Target, a DUF317 domain-containing protein from Streptomyces mirabilis: MNGEALRLREWQLGPGQPTLVLEQFSAEEFNLIVDDRADVHFSSKDGRFYLGWFPLGRPGTDGQGWKIADTGTATVRGYHLSFDTETPADIVAAAVARVLETSPRL

Starting binder, a nanobody (VHH): QVQLVESGGGLVQAGGSLRLSCAASGSISSFEWTGWYRQAPGKQRDFLAVILRGGRTYYADSVKGRFTISRDNAKNTAYLQMNSLKVEDTAVYYCAALSYGPRVRLYWGQGTQVTVSS

This is the structural model for those sequences.
Amino acid sequence: MNGEALRLREWQLGPGQPTLVLEQFSAEEFNLIVDDRADVHFSSKDGRFYLGWFPLGRPGTDGQGWKIADTGTATVRGYHLSFDTETPADIVAAAVARVLETSPRL
Amino acid sequence: QVQLVESGGGLVQAGGSLRLSCAASGSISSFEWTGWYRQAPGKQRDFLAVILRGGRTYYADSVKGRFTISRDNAKNTAYLQMNSLKVEDTAVYYCAALSYGPRVRLYWGQGTQVTVSS
């Protein structure tokens, strides 16, 4: 007989505050464009890093709210990460912070 | 519903300065970003500058060093200080802002004309 109560976790839901992501990019290192769809596009000045925020969902996608892209080299492929519009901004912010941490400025 | 109203446009000689204002009917501090754009006849609307909720600012290369975006939360107003104006800055200037929450809303002002004469 299993009489133990199920131990519940309070799972994080809701998109949260995008400021947590957007504040990680200094104007010294990154350029920003906000287009007339309200989409926010960060690019590193060296052309190697991109973050997009699509508050209404990226056109042509199934609700993509965020995209990260790191450009590869001649010998190592780059990568992309995507998150939908409902992904908590805390989670996206942690991913951005980790990418920047593992790619330190010289 | 929020309304944005631009003011401060007009005629100015090249090399001159002008300050645009964008008055919001609601709390400007609640926007994730507030930005300025311009559109010359027959051209696409160009991004100029943005101020984020946290206060960081970013500029298009074409205006960097000449234009400064700022905001005054107590007055619910954003500003665009434009210095060293050139004839090619002639356009209708728009402010825009994004309210983010349960519903995402993009607001645009109706625009203010800036004409730079040589």

Residues are numbered sequentially along each chain, without an antibody numbering scheme. The site on the target spans helical residues (P18, T19, L22, E23), strand residues (L32, I33, V34, A38, F42, W53) and loops (including F25 to A27, P55 and L56). The starting nanobody meets it with all three CDRs and with framework residues such as Y37, F47 and W108. All structures and binding effects described here come from computation, and none is measured.

## Trial 1

Y58F, in CDR2, increases predicted affinity. The tyrosine hydrogen-bonds to the backbone of target F25 and lies against target A27, L32 and F42. Phenylalanine gives up the bond, keeps the packing and adds target S26, suggesting that this largely nonpolar patch has little use for the hydroxyl. Y58F is carried forward.

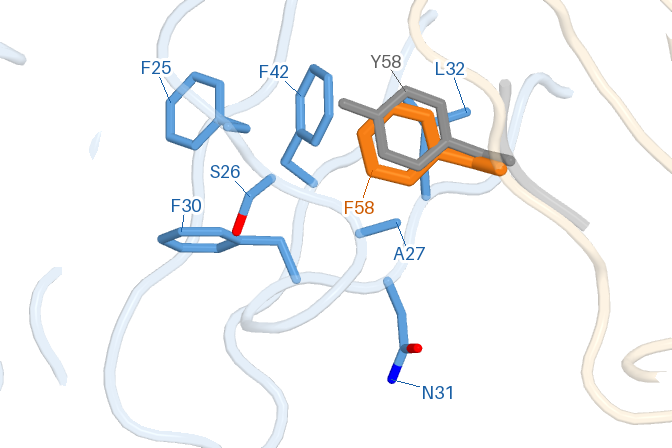
Y58F near target F25, S26, A27, L32 and F42, with the old side chain gray, the new one orange and target residues blue. Here and below, any dashes link polar atoms that lie close in one sampled model; some don't hold up in repeat predictions, and the text doesn't count them.

## Trial 2

Together, the CDR3 replacements L98N and L106I are predicted to be damaging. Binder L98 rests on target W53 and P55, which the polar asparagine only grazes. Binder I106 keeps leucine's contact with target A38 and adds target L56. Lost packing at 98 is the likelier cause, although the pair cannot be separated here.

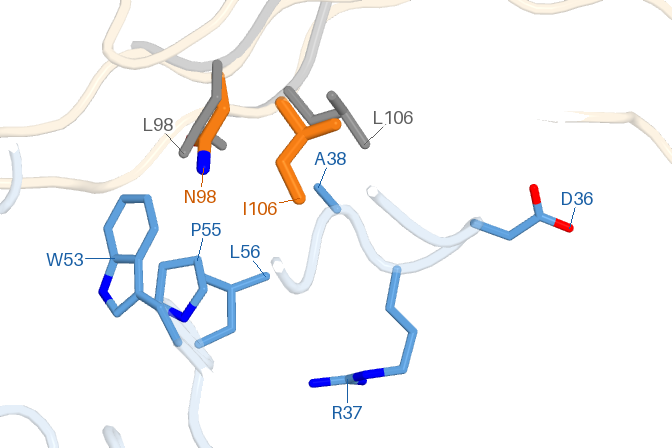
L98N and L106I beside target A38, W53, P55 and L56.

## Trial 3

With T57R in CDR2 and Y100R in CDR3, predicted affinity decreases sharply. Either residue at 57 just brushes target A27. Binder Y100 packs against target P18, W53 and P55, whereas arginine makes only glancing contact with target G16. Aromatic rings pair well with proline and tryptophan, so Y100R is the more plausible culprit.

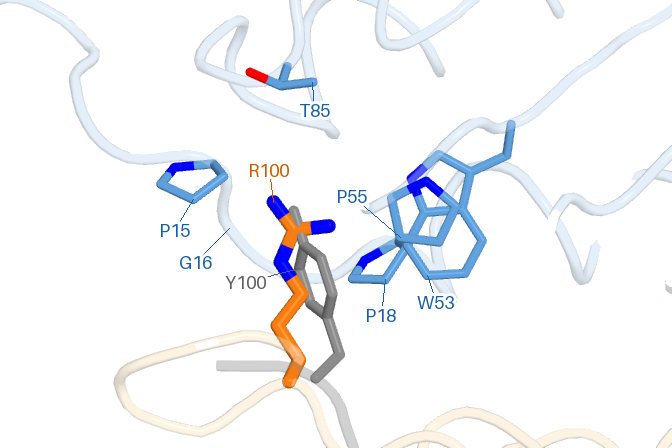
Y100R with target P15, G16, P18, W53 and P55.

## Trial 4

Combining G54K and R56K in CDR2 is predicted to be advantageous. Binder G54 has no stable contact, while lysine there reaches target T19 and E23. Binder K56 preserves arginine's hydrogen bonds to the backbone of target E23 and F25 and also packs against E23. Added contact near an acidic residue may explain the gain, but neither lysine can be credited alone. Both are retained.

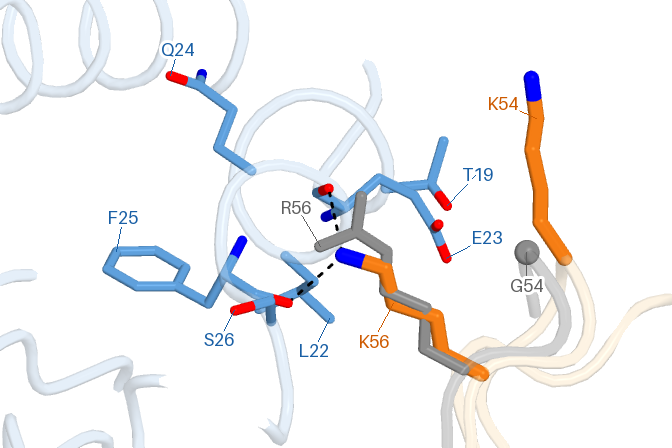
G54K and R56K next to target T19, E23 and F25.

## Trial 5

L98D, in CDR3, causes a large decrease in predicted affinity. Leucine's packing on target W53 and P55 gives way to marginal contact with target A38 and W53, and binder Y100 loses target P55. A short, charged side chain is probably a poor cover for this hydrophobic surface.

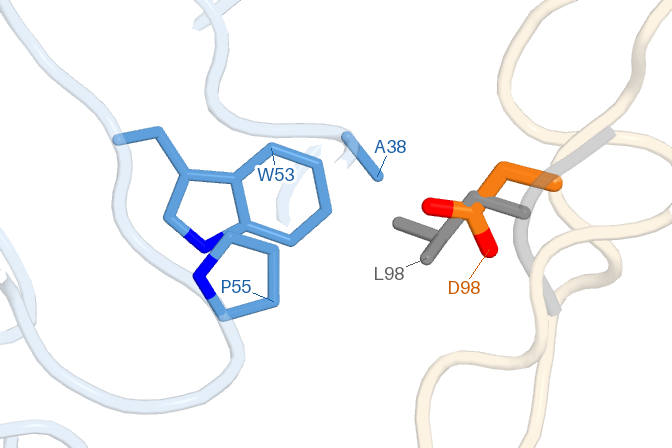
L98D facing target A38, W53 and P55.

## Trial 6

Predicted affinity increases with L106N in CDR3. Leucine contacts target R37 and A38, and asparagine only A38, so the contacts do not explain the gain. A polar group may simply sit more comfortably beside this charged target loop. L106N joins the best design so far.

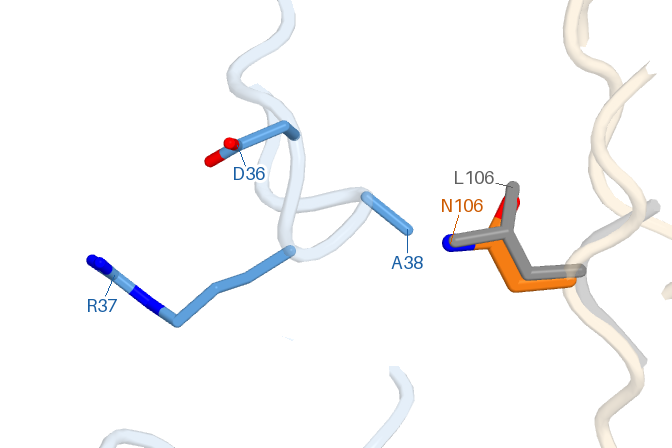
L106N alongside target D36, R37 and A38.

## Trial 7

The CDR2 replacement L52V is predicted to be severely damaging. Binder L52 packs against target L22, but the variant cannot be placed reliably on the target, leaving its contacts unknown. Valine, shorter and branched near the backbone, may fall short of the helix or disturb CDR2.

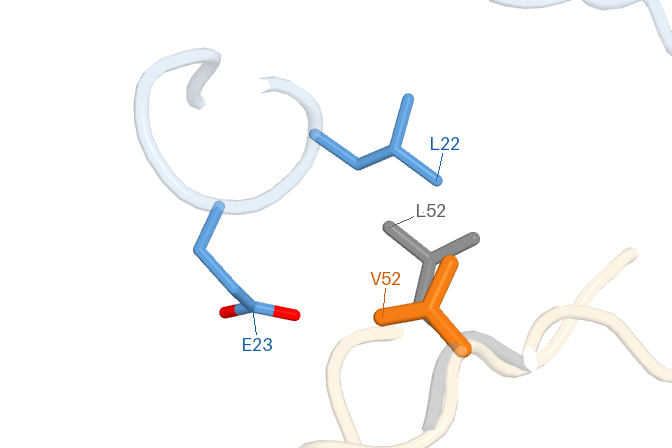
L52V, laid onto the earlier design's pose, near target L22 and E23.

## Trial 8

V104I, in CDR3, decreases predicted affinity. Both side chains contact target P55 and L56. Elsewhere, binder F47 gains target L32, binder V50 and L52 lose target L32 and L22 respectively, and binder E32 loses its hydrogen bond to the target T19 backbone. The extra methyl group may shift the fit, but the local contacts offer no explanation.

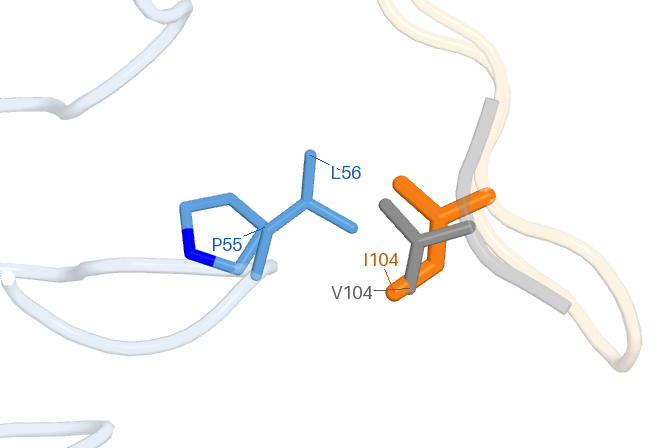
V104I against target P55 and L56.

## Trial 9

For F58L, in CDR2, predicted affinity decreases steeply. Phenylalanine covers target S26, A27, L32 and F42, while the leucine variant yields no trustworthy binding geometry. Hydrophobicity alone seems insufficient here, and the patch probably needs a broad, flat ring.

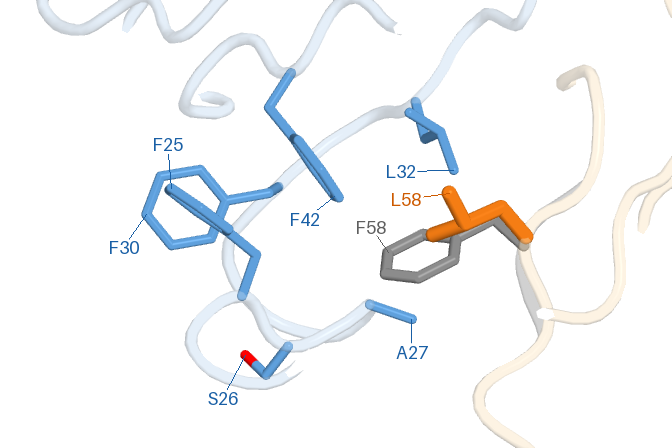
F58L, laid onto the earlier design's pose, with target S26, A27, L32 and F42.

## Trial 10

K54R, in CDR2, is predicted to be tolerated, with essentially no change. Lysine now packs on target E23, and arginine on both T19 and E23. The two long, positively charged side chains appear interchangeable here, and binder K54 stays.

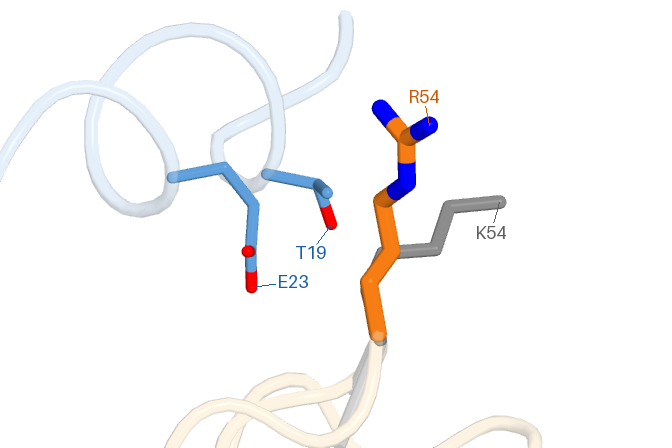
K54R beside target T19 and E23.

## Trial 11

Reverting CDR2 position 58 with F58Y decreases predicted affinity. Tyrosine restores the hydrogen bond to the target F25 backbone but loses target S26, and the more distant changes of trial 8 recur. As in trial 1, an added hydrogen bond need not be a gain, perhaps because the hydroxyl must shed water to form it.

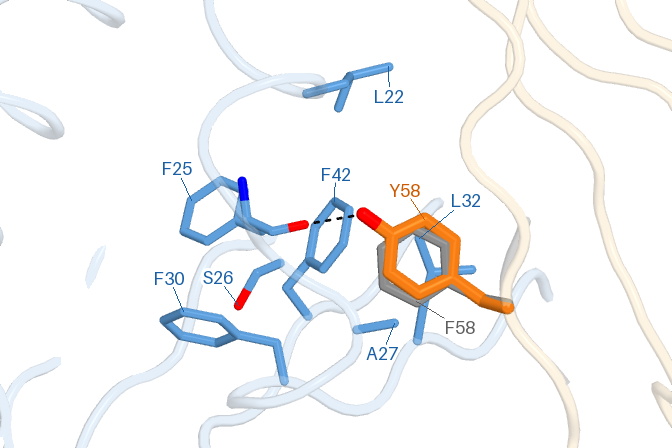
F58Y among target F25, S26, A27, L32 and F42.

## Trial 12

R53K, in CDR2, leaves predicted affinity about the same. Arginine skims target Q17 and T19, and lysine only T19, consistent with a peripheral position. Binder E32 loses its bond to target T19, binder L52 loses target L22 and binder Y100 loses target P15. Such losses can evidently occur without a penalty, so they are weak explanations in other trials. Binder R53 is kept.

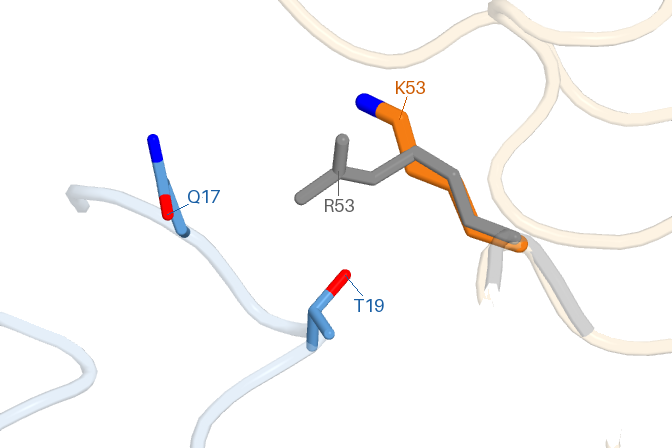
R53K near target Q17 and T19.

## Trial 13

L98S, in CDR3, is predicted to be highly damaging. Serine holds no lasting contact where leucine covers target W53 and P55. Binder Y100 leaves target P15 and W53 and hydrogen-bonds to target Q17, while binder V104 loses target L56. The leucine thus appears to help position its CDR3 neighbours as well.

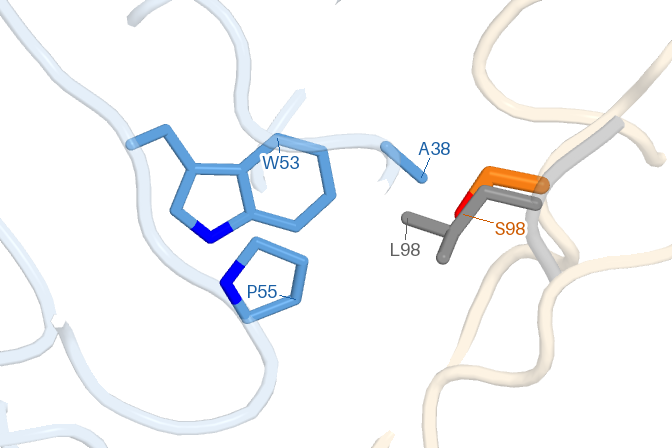
L98S opposite target A38, W53 and P55.

## Trial 14

Pairing L52V with F58V in CDR2 greatly decreases predicted affinity. The original residues pack on target L22 and on the patch around target L32 and F42, respectively, and the variant has no dependable pose. L52V is already very costly in the predictions by itself, so the effect of F58V remains unresolved.

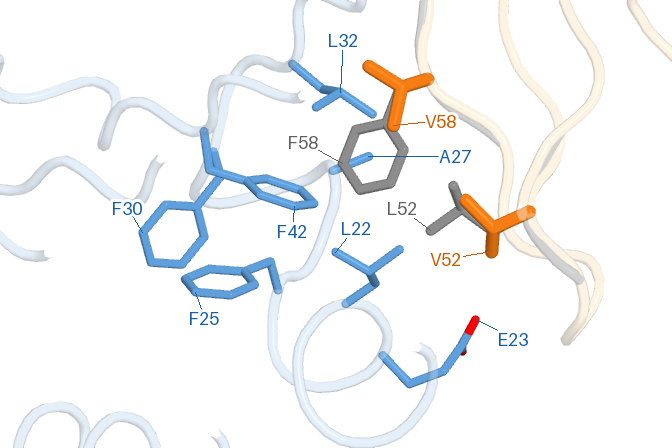
L52V and F58V, laid onto the earlier design's pose, near target L22, A27, L32 and F42.

## Trial 15

A large decrease in predicted affinity follows V50I and R53W in CDR2. Binder V50 sits against target L32 and V34, which the larger isoleucine scarcely contacts. The new tryptophan packs on target Q17 and T19, which arginine only skims, and binder F58 trades target S26 for F25. Added bulk may unsettle CDR2, but either replacement could be responsible.

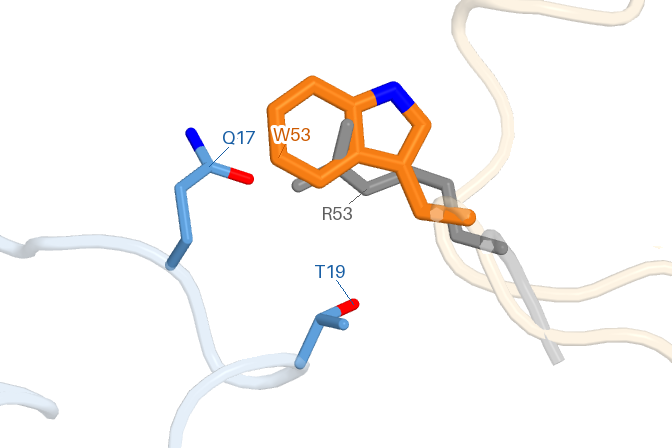
R53W with target Q17 and T19.

## Trial 16

E32M, in CDR1, is predicted to be damaging. Glutamate packs on target P18 and W53 and hydrogen-bonds to the target T19 backbone. Methionine loses that bond but packs more widely, adding target T19 and L22, while binder V50, L52 and Y100 each lose some packing. A polar tip may suit this end of the helix better, though trial 12 suggests the bond is not the whole explanation.

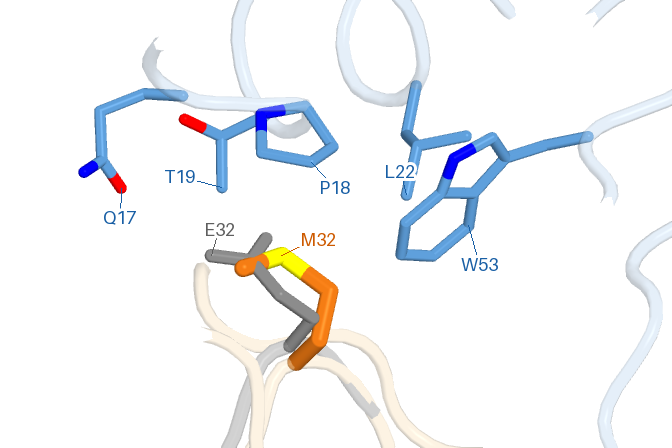
E32M amid target P18, T19, L22 and W53.

## Trial 17

Predicted affinity decreases with W33I in CDR1. Tryptophan spans target V34 and A38, whereas isoleucine makes only faint contact with target V40 and W53. Binder Y37 also stops packing on target V34. New contacts, from binder L98 to target A38 and binder N106 to the target D36 backbone, apparently cannot make up for the large ring.

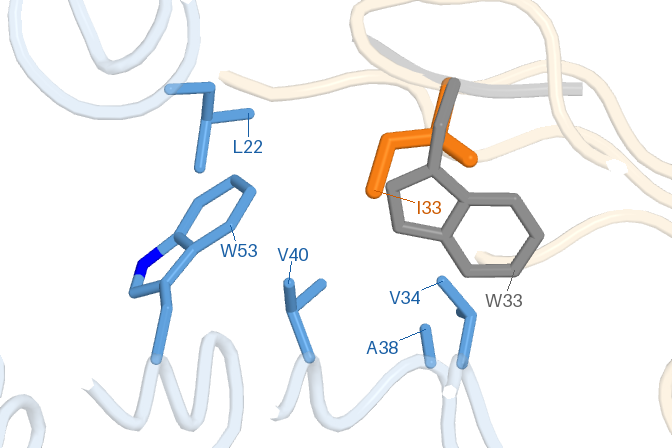
W33I by target V34, A38, V40 and W53.

## Trial 18

L98P, in CDR3, decreases predicted affinity markedly. Proline keeps no persistent contact with target W53 or P55, binder Y100 loses target P15 and P18, and binder V104 loses target L56. Although nonpolar, proline probably lacks leucine's reach, and it may also distort the backbone.

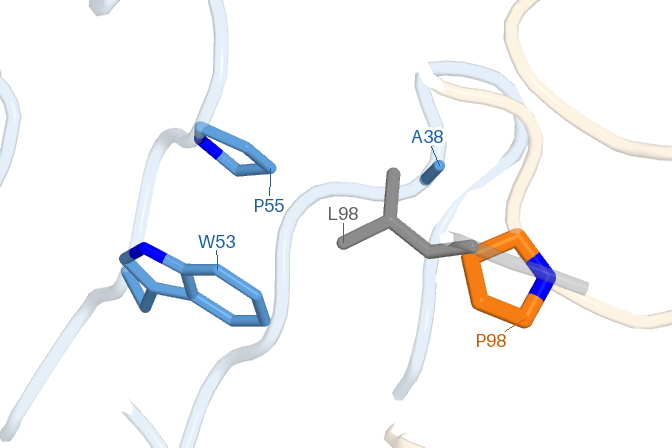
L98P near target A38, W53 and P55.

## Trial 19

L98P together with N106F, both in CDR3, is predicted to be strongly damaging. Proline again gives up leucine's hold on target W53 and P55. Phenylalanine adds target D36 to asparagine's contact with A38, and binder L52 and K54 make new contacts with target E23. These additions do not rescue L98P, and N106F is untested alone.

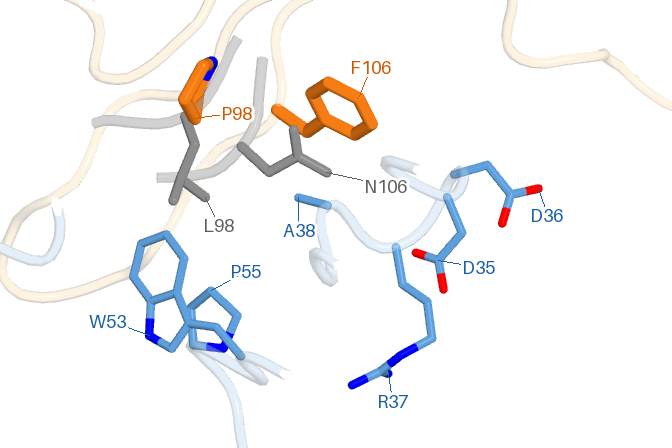
L98P and N106F with target D36, A38, W53 and P55.

## The resulting design

The best design overall is that of trial 6, carrying G54K, R56K, Y58F and L106N: QVQLVESGGGLVQAGGSLRLSCAASGSISSFEWTGWYRQAPGKQRDFLAVILRKGKTFYADSVKGRFTISRDNAKNTAYLQMNSLKVEDTAVYYCAALSYGPRVRNYWGQGTQVTVSS

Its predicted affinity is far higher than that of the starting design, and its interface is modelled with confidence.

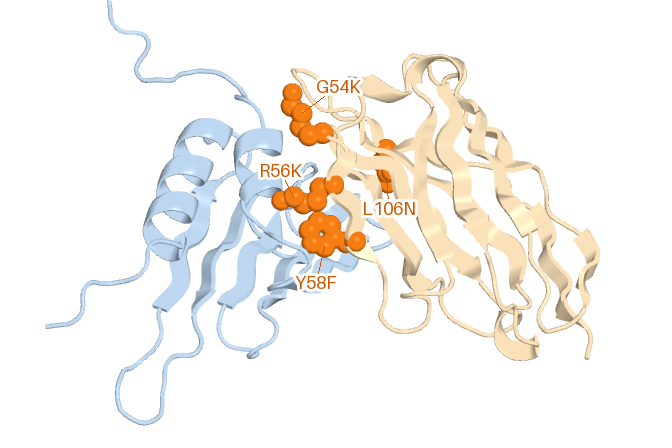
The final complex, with the target pale blue, the binder pale orange and side chains that differ from the start as orange spheres.

The predictions favor nonpolar side chains of the right shape over the target's hydrophobic surfaces. Binder L98 covers target W53 and P55, flanked by aromatic Y100 and compact V104. Binder F58 covers target A27, L32 and F42, where tyrosine does less well and leucine much less well. Binder L52 meets target L22, and binder W33 spans target V34 and A38. Binder V50 and framework residues Y37 and F47 also contact the target strand, but none is tested alone.

Around these, the predictions favor polar residues: lysine or arginine at binder 54 and lysine at 56 near target E23, glutamate at binder 32 near target T19, and asparagine at binder 106. Binder 53 accepts either arginine or lysine.

They disfavor short polar residues or proline at binder 98, smaller side chains at 33, 52 and 58, and isoleucine at 104. From paired replacements only, they also caution against arginine at 100 and added bulk at 50 or 53. An extra contact or hydrogen bond does not in itself increase predicted affinity for this target.